Substitutions in a minibinder against catechol 2,3-dioxygenase

The target was catechol 2,3-dioxygenase from Chitinophagaceae.

Target sequence: MVISHIALYVSDLKRSTAFYAGVLQLQPLEEPFKLGIHSWFSLGDRCQLHLIAGARQVPALHINHHLALRTDKFDNYLERLTENSIEYFTPDHQPNTVSVRPDGIRQVFFQDPDGYWLELNDEPLT

Starting binder sequence: GLKMVVEPVPGKENVYRVTVKYVDNGEEKEVEKILKMDDKELEYFEDYYKSVGFDHEVTVYKN

Predicted structure:
Amino acid sequence: MVISHIALYVSDLKRSTAFYAGVLQLQPLEEPFKLGIHSWFSLGDRCQLHLIAGARQVPALHINHHLALRTDKFDNYLERLTENSIEYFTPDHQPNTVSVRPDGIRQVFFQDPDGYWLELNDEPLT
Amino acid sequence: GLKMVVEPVPGKENVYRVTVKYVDNGEEKEVEKILKMDDKELEYFEDYYKSVGFDHEVTVYKN
Repeated sequence: MVISHIALYVSDLKRSTAFYAGVLQLQPLEEPFKLGIHSWFSLGDRCQLHLIAGARQVPALHINHHLALRTDKFDNYLERLTENSIEYFTPDHQPNTVSVRPDGIRQVFFQDPDGYWLELNDEPLT
Repeated sequence: GLKMVVEPVPGKENVYRVTVKYVDNGEEKEVEKILKMDDKELEYFEDYYKSVGFDHEVTVYKN
């Protein structure tokens, strides 16, 4: 089996769309029926991210509940996070600090507008 | 939550008015769209939106 999509229930669809399309530069996809109550993005390899409007409250989640994304532009995205005033963390919550795994892979953790955790790392794409 | 109502447009075969009410950024929002859907497309529409949220209210009035 392979991942089809990941869905996030969001409290402000425009705000979340701006984050994933603007800060993370994910490729937008057309939602079914074009009602404007969802926002879809490609995560590559037919994997998708679906933002769903209508969340009244999103509870705080632990940093260990996160989506991890690989990039070959890690330093560029670190700069983008800073430019957008988005704090990033190590797994043990040291602010604005890059974690380096024993294998040399760099990783940072940060939150989307609703507090959903994301990991960005520089693992090779292939 | 989200509340969705799908109603046939009187006198127009396979044409539906879709109204969606929801809270976004603490504010009540409303979207209205007119869609042309045959019976298979309407069935898929209903099944799709009923499957994507447990606290969503979806009501479909059929021809």

All structures and binding effects described here were predicted by computation, and none was measured.

The first mutant carried D24->N/F45->Y. Binder D24 had hydrogen-bonded to the backbone of target L13 while lying against the like-charged D12, and binder F45 had touched target F33 and L35. The mutant's predicted affinity decreased sharply, and the starting design remained the running best. No reliable complex emerged, so the contacts could not show which substitution was responsible.

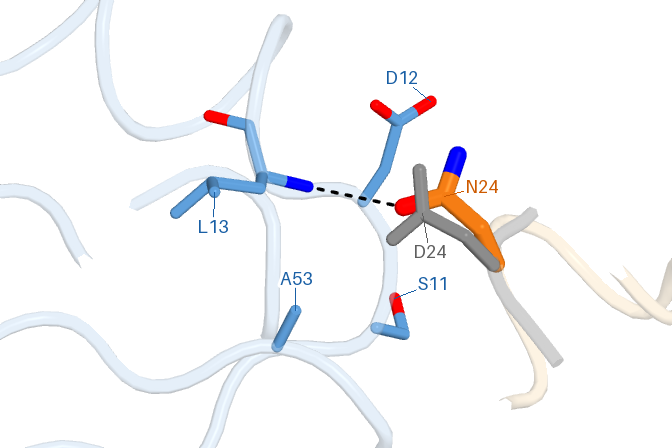
D24->N is shown near target S11, D12 and L13, with the old side chain gray, the new one orange and target residues blue. Dashes in these pictures mark polar contacts in a single prediction; the text counts only contacts that most of the models share.

In M37->W/Y48->N, the binder's methionine had touched target F33, and its tyrosine had rested against target P32, H38 and W40, with a hydrogen bond to H38. Following these substitutions, the target was predicted to be bound far worse than by the running best. The binder could not be placed with confidence. Loss of the broad tyrosine ring or crowding by tryptophan could each have contributed.

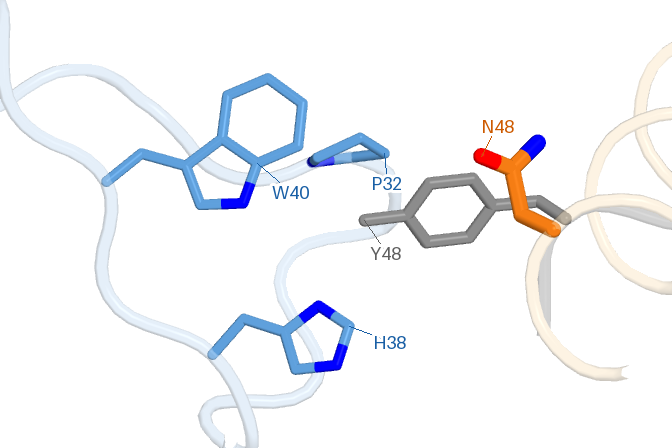
Y48->N is shown beside target P32, H38 and W40, with the mutant laid onto the earlier design's pose.

The pair V20->A/M37->I altered a valine on the binder's second strand, which touched target I37, and the loop methionine beside target F33. It made modelled binding weaker. A20 had no lasting contact, I37 of the binder only grazed F33, and binder L35 and Y49 also lost that ring. A looser fit around F33 probably outweighed a new hydrogen bond from binder Y48 to target W40.

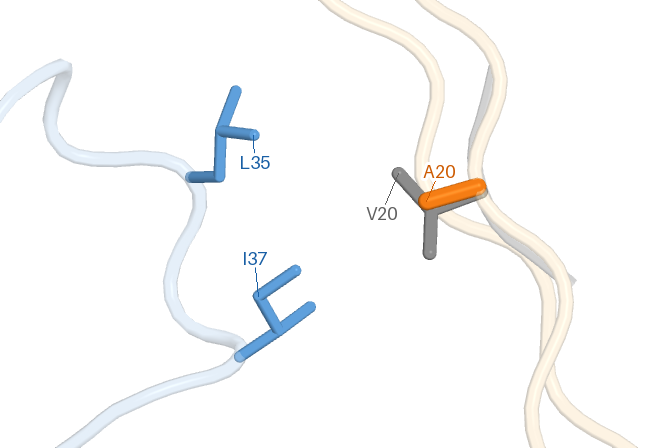
V20->A is shown with target L35 and I37.

The substitution V23->W enlarged a second-strand residue that lay against target R56. With it, the binder's predicted engagement was enhanced, and this mutant became the running best. W23 kept the R56 contact and added a main-chain hydrogen bond with the backbone of target G54. An indole offers a broad face to an arginine, which may have steadied the strand where the backbones could pair.

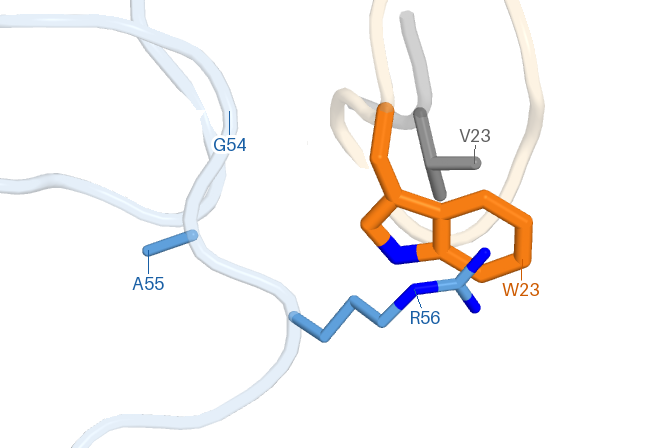
V23->W is shown with target G54, A55 and R56.

Next, F45->M replaced the ring on the binder's helix that touched target F33 and L35. It was computed to be roughly neutral for binding and was not carried forward. M45 retained contact with F33 alone, suggesting that a flexible, nonpolar chain could do much of the ring's work.

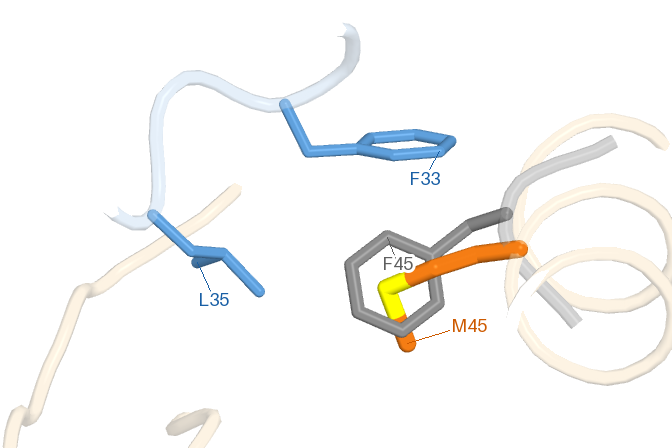
F45->M is shown with target F33 and L35.

The mutant D24->L/K33->V changed the binder aspartate that bonded to the backbone of target L13 and a third-strand lysine that leaned on target L35. Its predicted engagement faded greatly, and no dependable bound arrangement was found. A leucine side chain cannot form the aspartate's hydrogen bond, and valine has less reach than lysine, but their effects could not be separated.

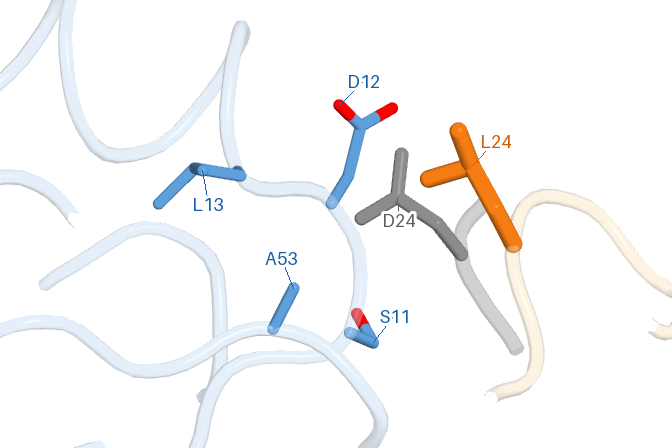
D24->L is shown with target S11, D12, L13 and A53.

With Y49->E, the binder exchanged a helix tyrosine that hydrogen-bonded to the backbone of target P32 and touched F33, L35, I37 and H38. Computed affinity decreased. E49 formed a hydrogen bond to target H38, but binder Y48 lost its own bond to that histidine, and binder G1 lost its bond to target Y9. A charged group was probably a poor replacement for a ring against this largely nonpolar loop.

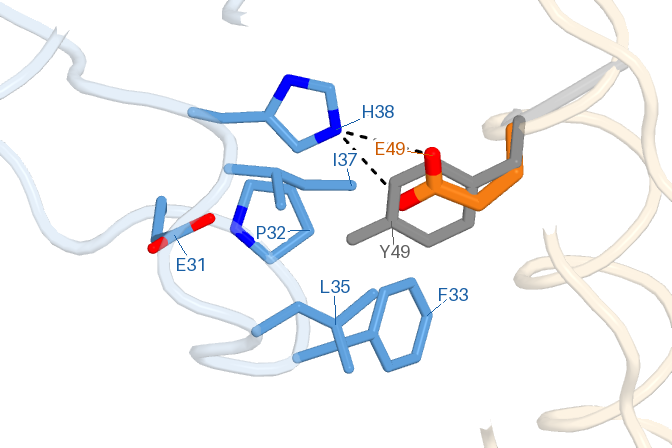
Y49->E is shown with target P32, F33, L35, I37 and H38.

The substitution F45->Q put a polar amide where the binder's phenylalanine had met target F33 and L35. The target was then expected to be bound worse than by the running best. Q45 still reached F33, but nearby contacts shifted: binder M37 lost target F33, binder V20 lost target I37, and the hydrogen bond to target H38 passed from binder Y48 to Y49. Since the similarly sized methionine had been tolerated, polarity was the likelier problem.

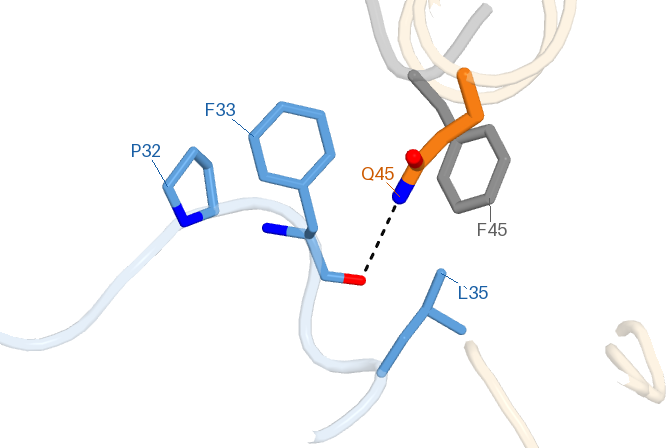
F45->Q is shown with target P32, F33 and L35.

In V31->E/F45->I, the binder's valine had only brushed target L35 and I37, whereas its phenylalanine had sat against target F33 and L35. The pair made predicted binding much weaker. E31 found no stable partner, and I45 kept only F33. Methionine had kept the same contact without penalty, so contacts alone did not explain the drop. A charge near nonpolar residues, or a beta-branched side chain in the helix, may have been costly.

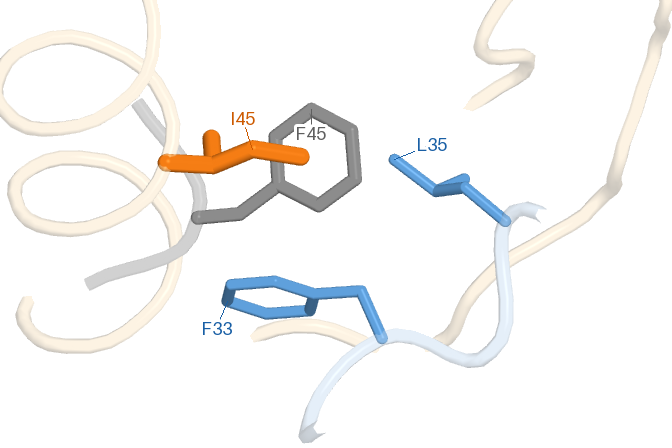
F45->I is shown with target F33 and L35.

The mutant G1->F/V52->F altered two binder loop positions. G1 had made backbone hydrogen bonds to target Y9 and G54, and V52 had touched target I52. Once the binder took on both, its modelled engagement was enhanced, and it became the running best. F1 kept the same backbone bonds, while F52 reached target H38 as well as I52. The wider contact suggested a role for F52, although this mutant could not divide the credit.

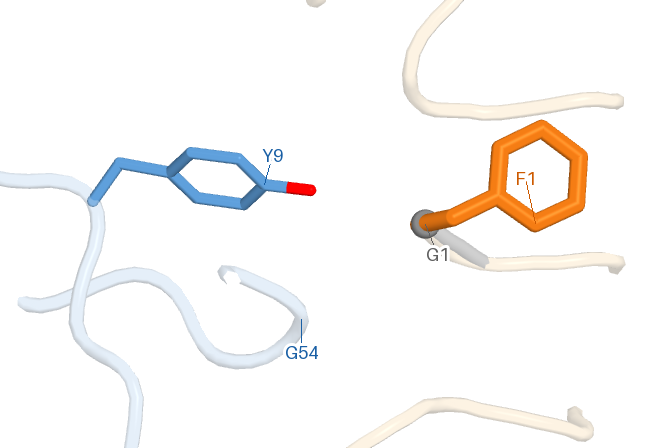
G1->F is shown with target Y9 and G54.

On this background, V20->A was tried alone, trimming the binder valine that touched target I37. It was predicted to be favorable for binding and gave the new running best. A20 made no persistent contact itself, but hydrogen bonds appeared from binder K33 to the backbone of target K34, and from binder D55 and H56 to target Y9. The smaller residue may have let the binder settle differently. The earlier loss with V20->A/M37->I therefore probably reflected the isoleucine or the different background.

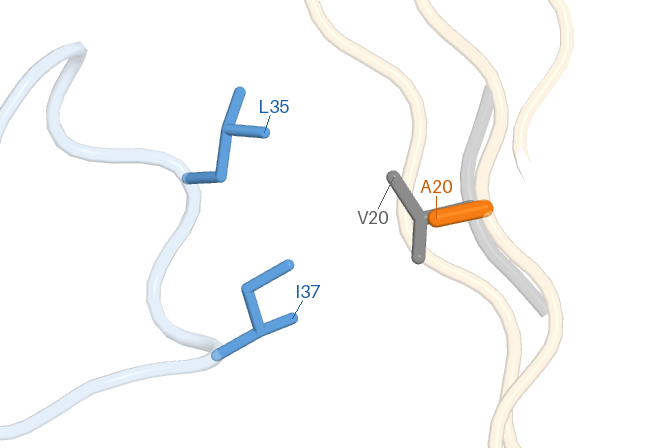
V20->A is shown beside target L35 and I37.

The substitution Y44->I removed a ring on the binder's helix that adjoined target F33. Predicted engagement remained about steady, and the running best was retained. I44 hardly reached F33, and binder L35 and M37 lost it too, while binder Y48 came into contact with it. That new aromatic contact may have offset the losses.

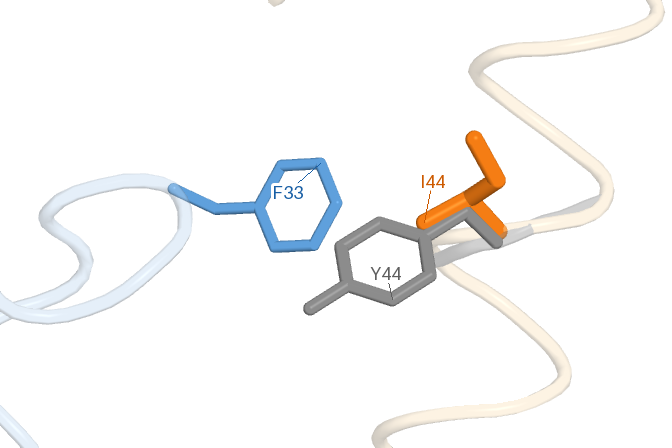
Y44->I is shown with target F33.

In D24->Q/Y49->Q, both original binder residues had hydrogen-bonded to the target backbone, D24 at L13 and Y49 at P32, and the tyrosine had also touched target F33, L35 and H38. Predicted affinity decreased steeply, and the complex could not be modelled reliably. The result agreed with a need for the ring at position 49, though the change at 24 may have mattered too.

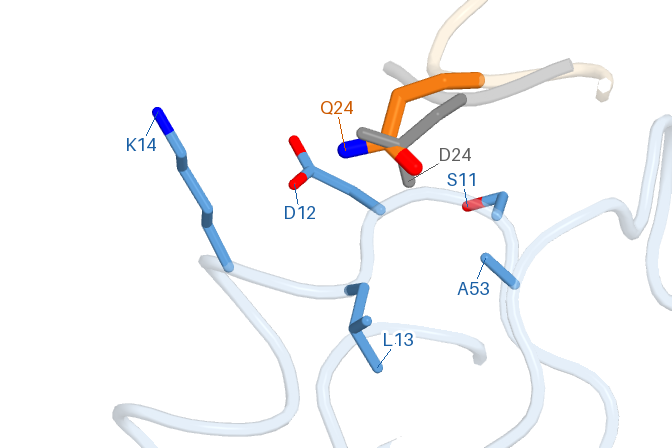
D24->Q is shown with target S11, D12, L13 and K14.

Next came H56->K, at a histidine on the binder's fourth strand that both touched and hydrogen-bonded to target Y9. Afterward, the target was computed to be bound far worse than by the running best. K56 held no consistent contact, although binder Y48 gained a hydrogen bond to target W40 and binder Y49 reached target I37. A flexible cation apparently could not stand in for a compact polar ring.

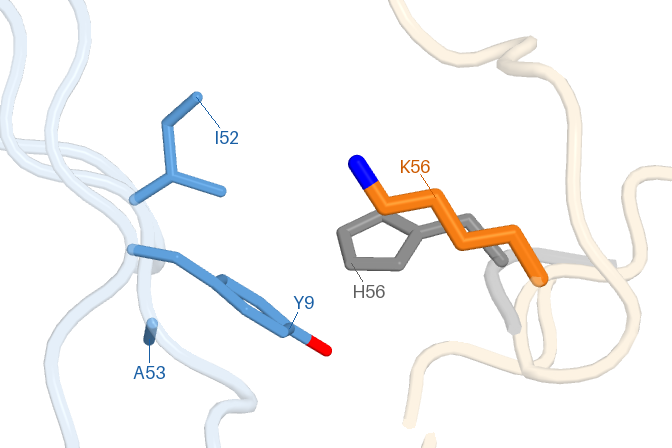
H56->K is shown with target Y9, I52 and A53.

The substitution H56->W put a larger ring in place of the same partner of target Y9. It made modelled binding much weaker. W56 lay against target I37, H38 and I52 instead of Y9, and binder L2 and Y49 also met I37. Both replacements had given up Y9, which suggested that this specific pairing was worth more than added nonpolar contact.

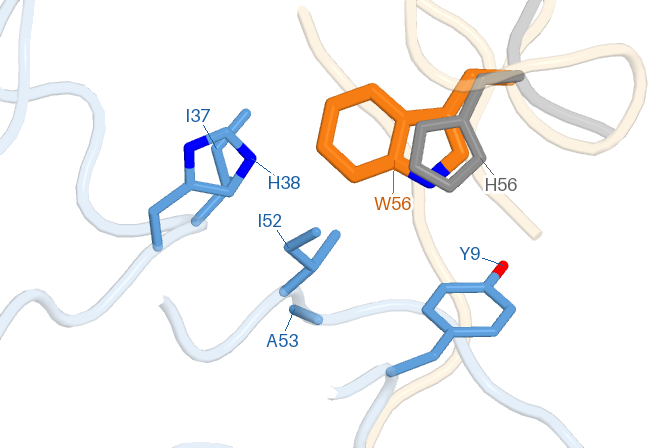
H56->W is shown with target Y9, I37, H38 and I52.

With K33->L, the binder exchanged a lysine that lay along target L35 and hydrogen-bonded to the backbone of target K34. Its expected engagement was impaired. L33 preserved the nonpolar contact but not the hydrogen bond, and binder V18 lost touch with target L35. Lysine probably suited this position because it combines a hydrocarbon stem with a hydrogen-bonding tip.

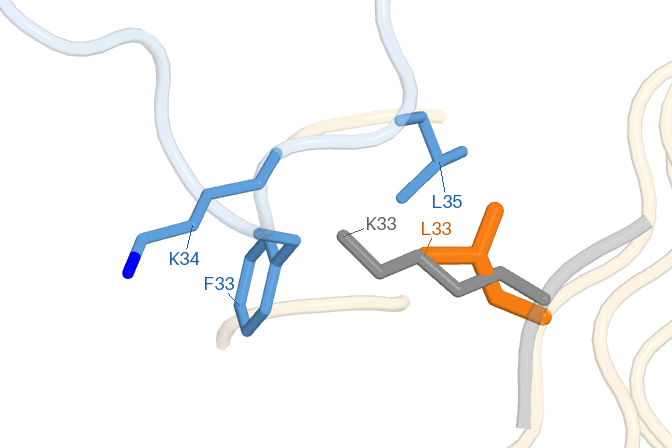
K33->L is shown with target F33, K34 and L35.

The reversion F1->G removed the side chain of a binder residue whose backbone bonded to target Y9 and G54. It was about neutral for predicted binding, and the running best kept F1. Glycine made the same bonds, as expected for main-chain interactions. This pointed to V52->F as the likely source of the earlier joint gain.

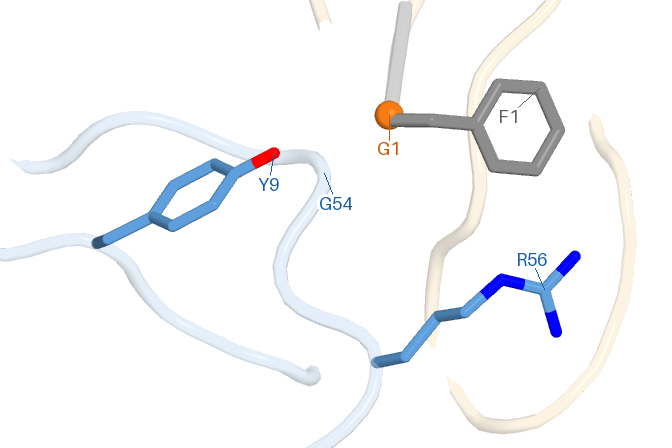
F1->G is shown with target Y9, G54 and R56.

The substitution Y49->L placed an aliphatic residue where the binder's tyrosine had bonded to the backbone of target P32 and touched F33, L35 and H38. Computed engagement faded markedly. L49 merely skimmed target L35. Despite some new contacts elsewhere, binder V18 lost that leucine and binder H56 lost target Y9. Together with the glutamate result, this implied that the position needed tyrosine's combination of reach, ring and hydroxyl.

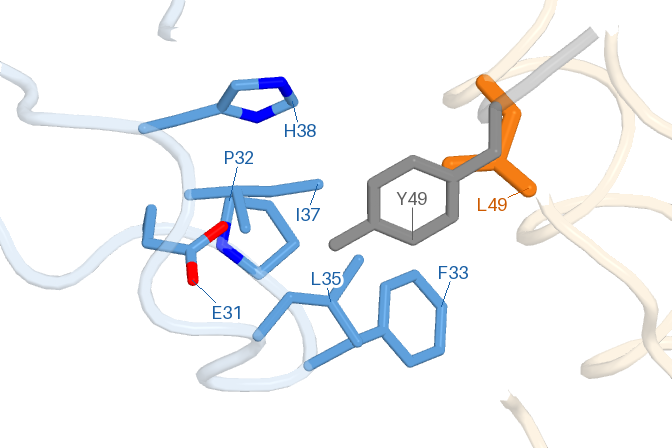
Y49->L is shown with target P32, F33, L35, I37 and H38.

The mutant W23->V/F45->M changed the binder tryptophan that touched target G54 and R56 and paired with the G54 backbone, along with the phenylalanine against target F33 and L35. Its predicted affinity decreased greatly. V23 scarcely met G54 and R56 and lost the backbone bond, M45 kept only F33, and binder D55 and H56 lost their hydrogen bonds to target Y9. Because F45->M alone had been neutral, albeit on an earlier background, removing the tryptophan was the likelier cause.

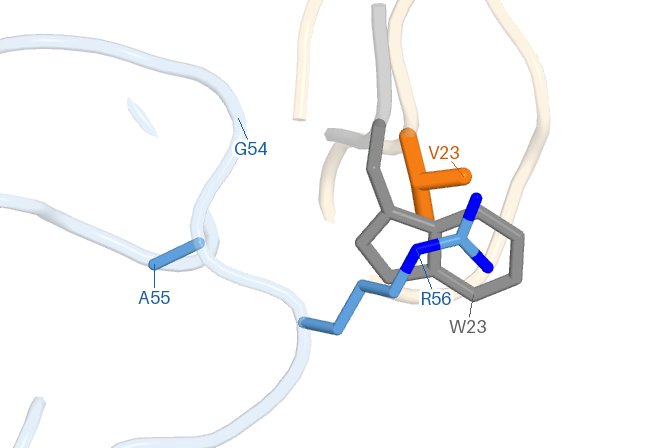
W23->V is shown with target G54, A55 and R56.

The best design overall carried G1->F/V20->A/V23->W/V52->F. It was predicted to bind far better than the starting design, and its interface was modelled with confidence.

Final binder sequence: FLKMVVEPVPGKENVYRVTAKYWDNGEEKEVEKILKMDDKELEYFEDYYKSFGFDHEVTVYKN

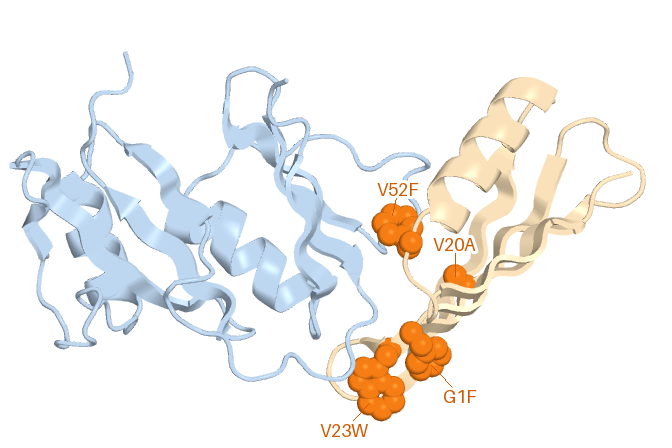
The final complex is shown with the target pale blue, the binder pale orange and the side chains that differ from the start as orange spheres.

The predictions favored a binder that covered the target's P32 to H38 stretch with aromatic and other nonpolar side chains. Tyrosine was preferred at binder position 49, where it also bonded to the target backbone, while binder Y48 lay against target H38 and W40. Binder position 45 accepted phenylalanine or methionine, position 52 appeared to benefit from phenylalanine, and position 20 did better with alanine in the improved background. The side chains at binder positions 1 and 44 mattered less.

Around this patch, the predictions favored specific hydrogen bonds: binder H56 with target Y9, binder K33 with the backbone of target K34, and the backbone of binder W23 with target G54, while the tryptophan rested against target R56. Binder D24 was safest left in place despite the nearby target D12, although it was only ever changed alongside another residue. The changes to avoid were a polar amide at 45, a smaller or charged residue at 49, and the exchange of a hydrogen-bonding side chain at 33 or 56 for one that lost its bond, even when it offered more nonpolar surface.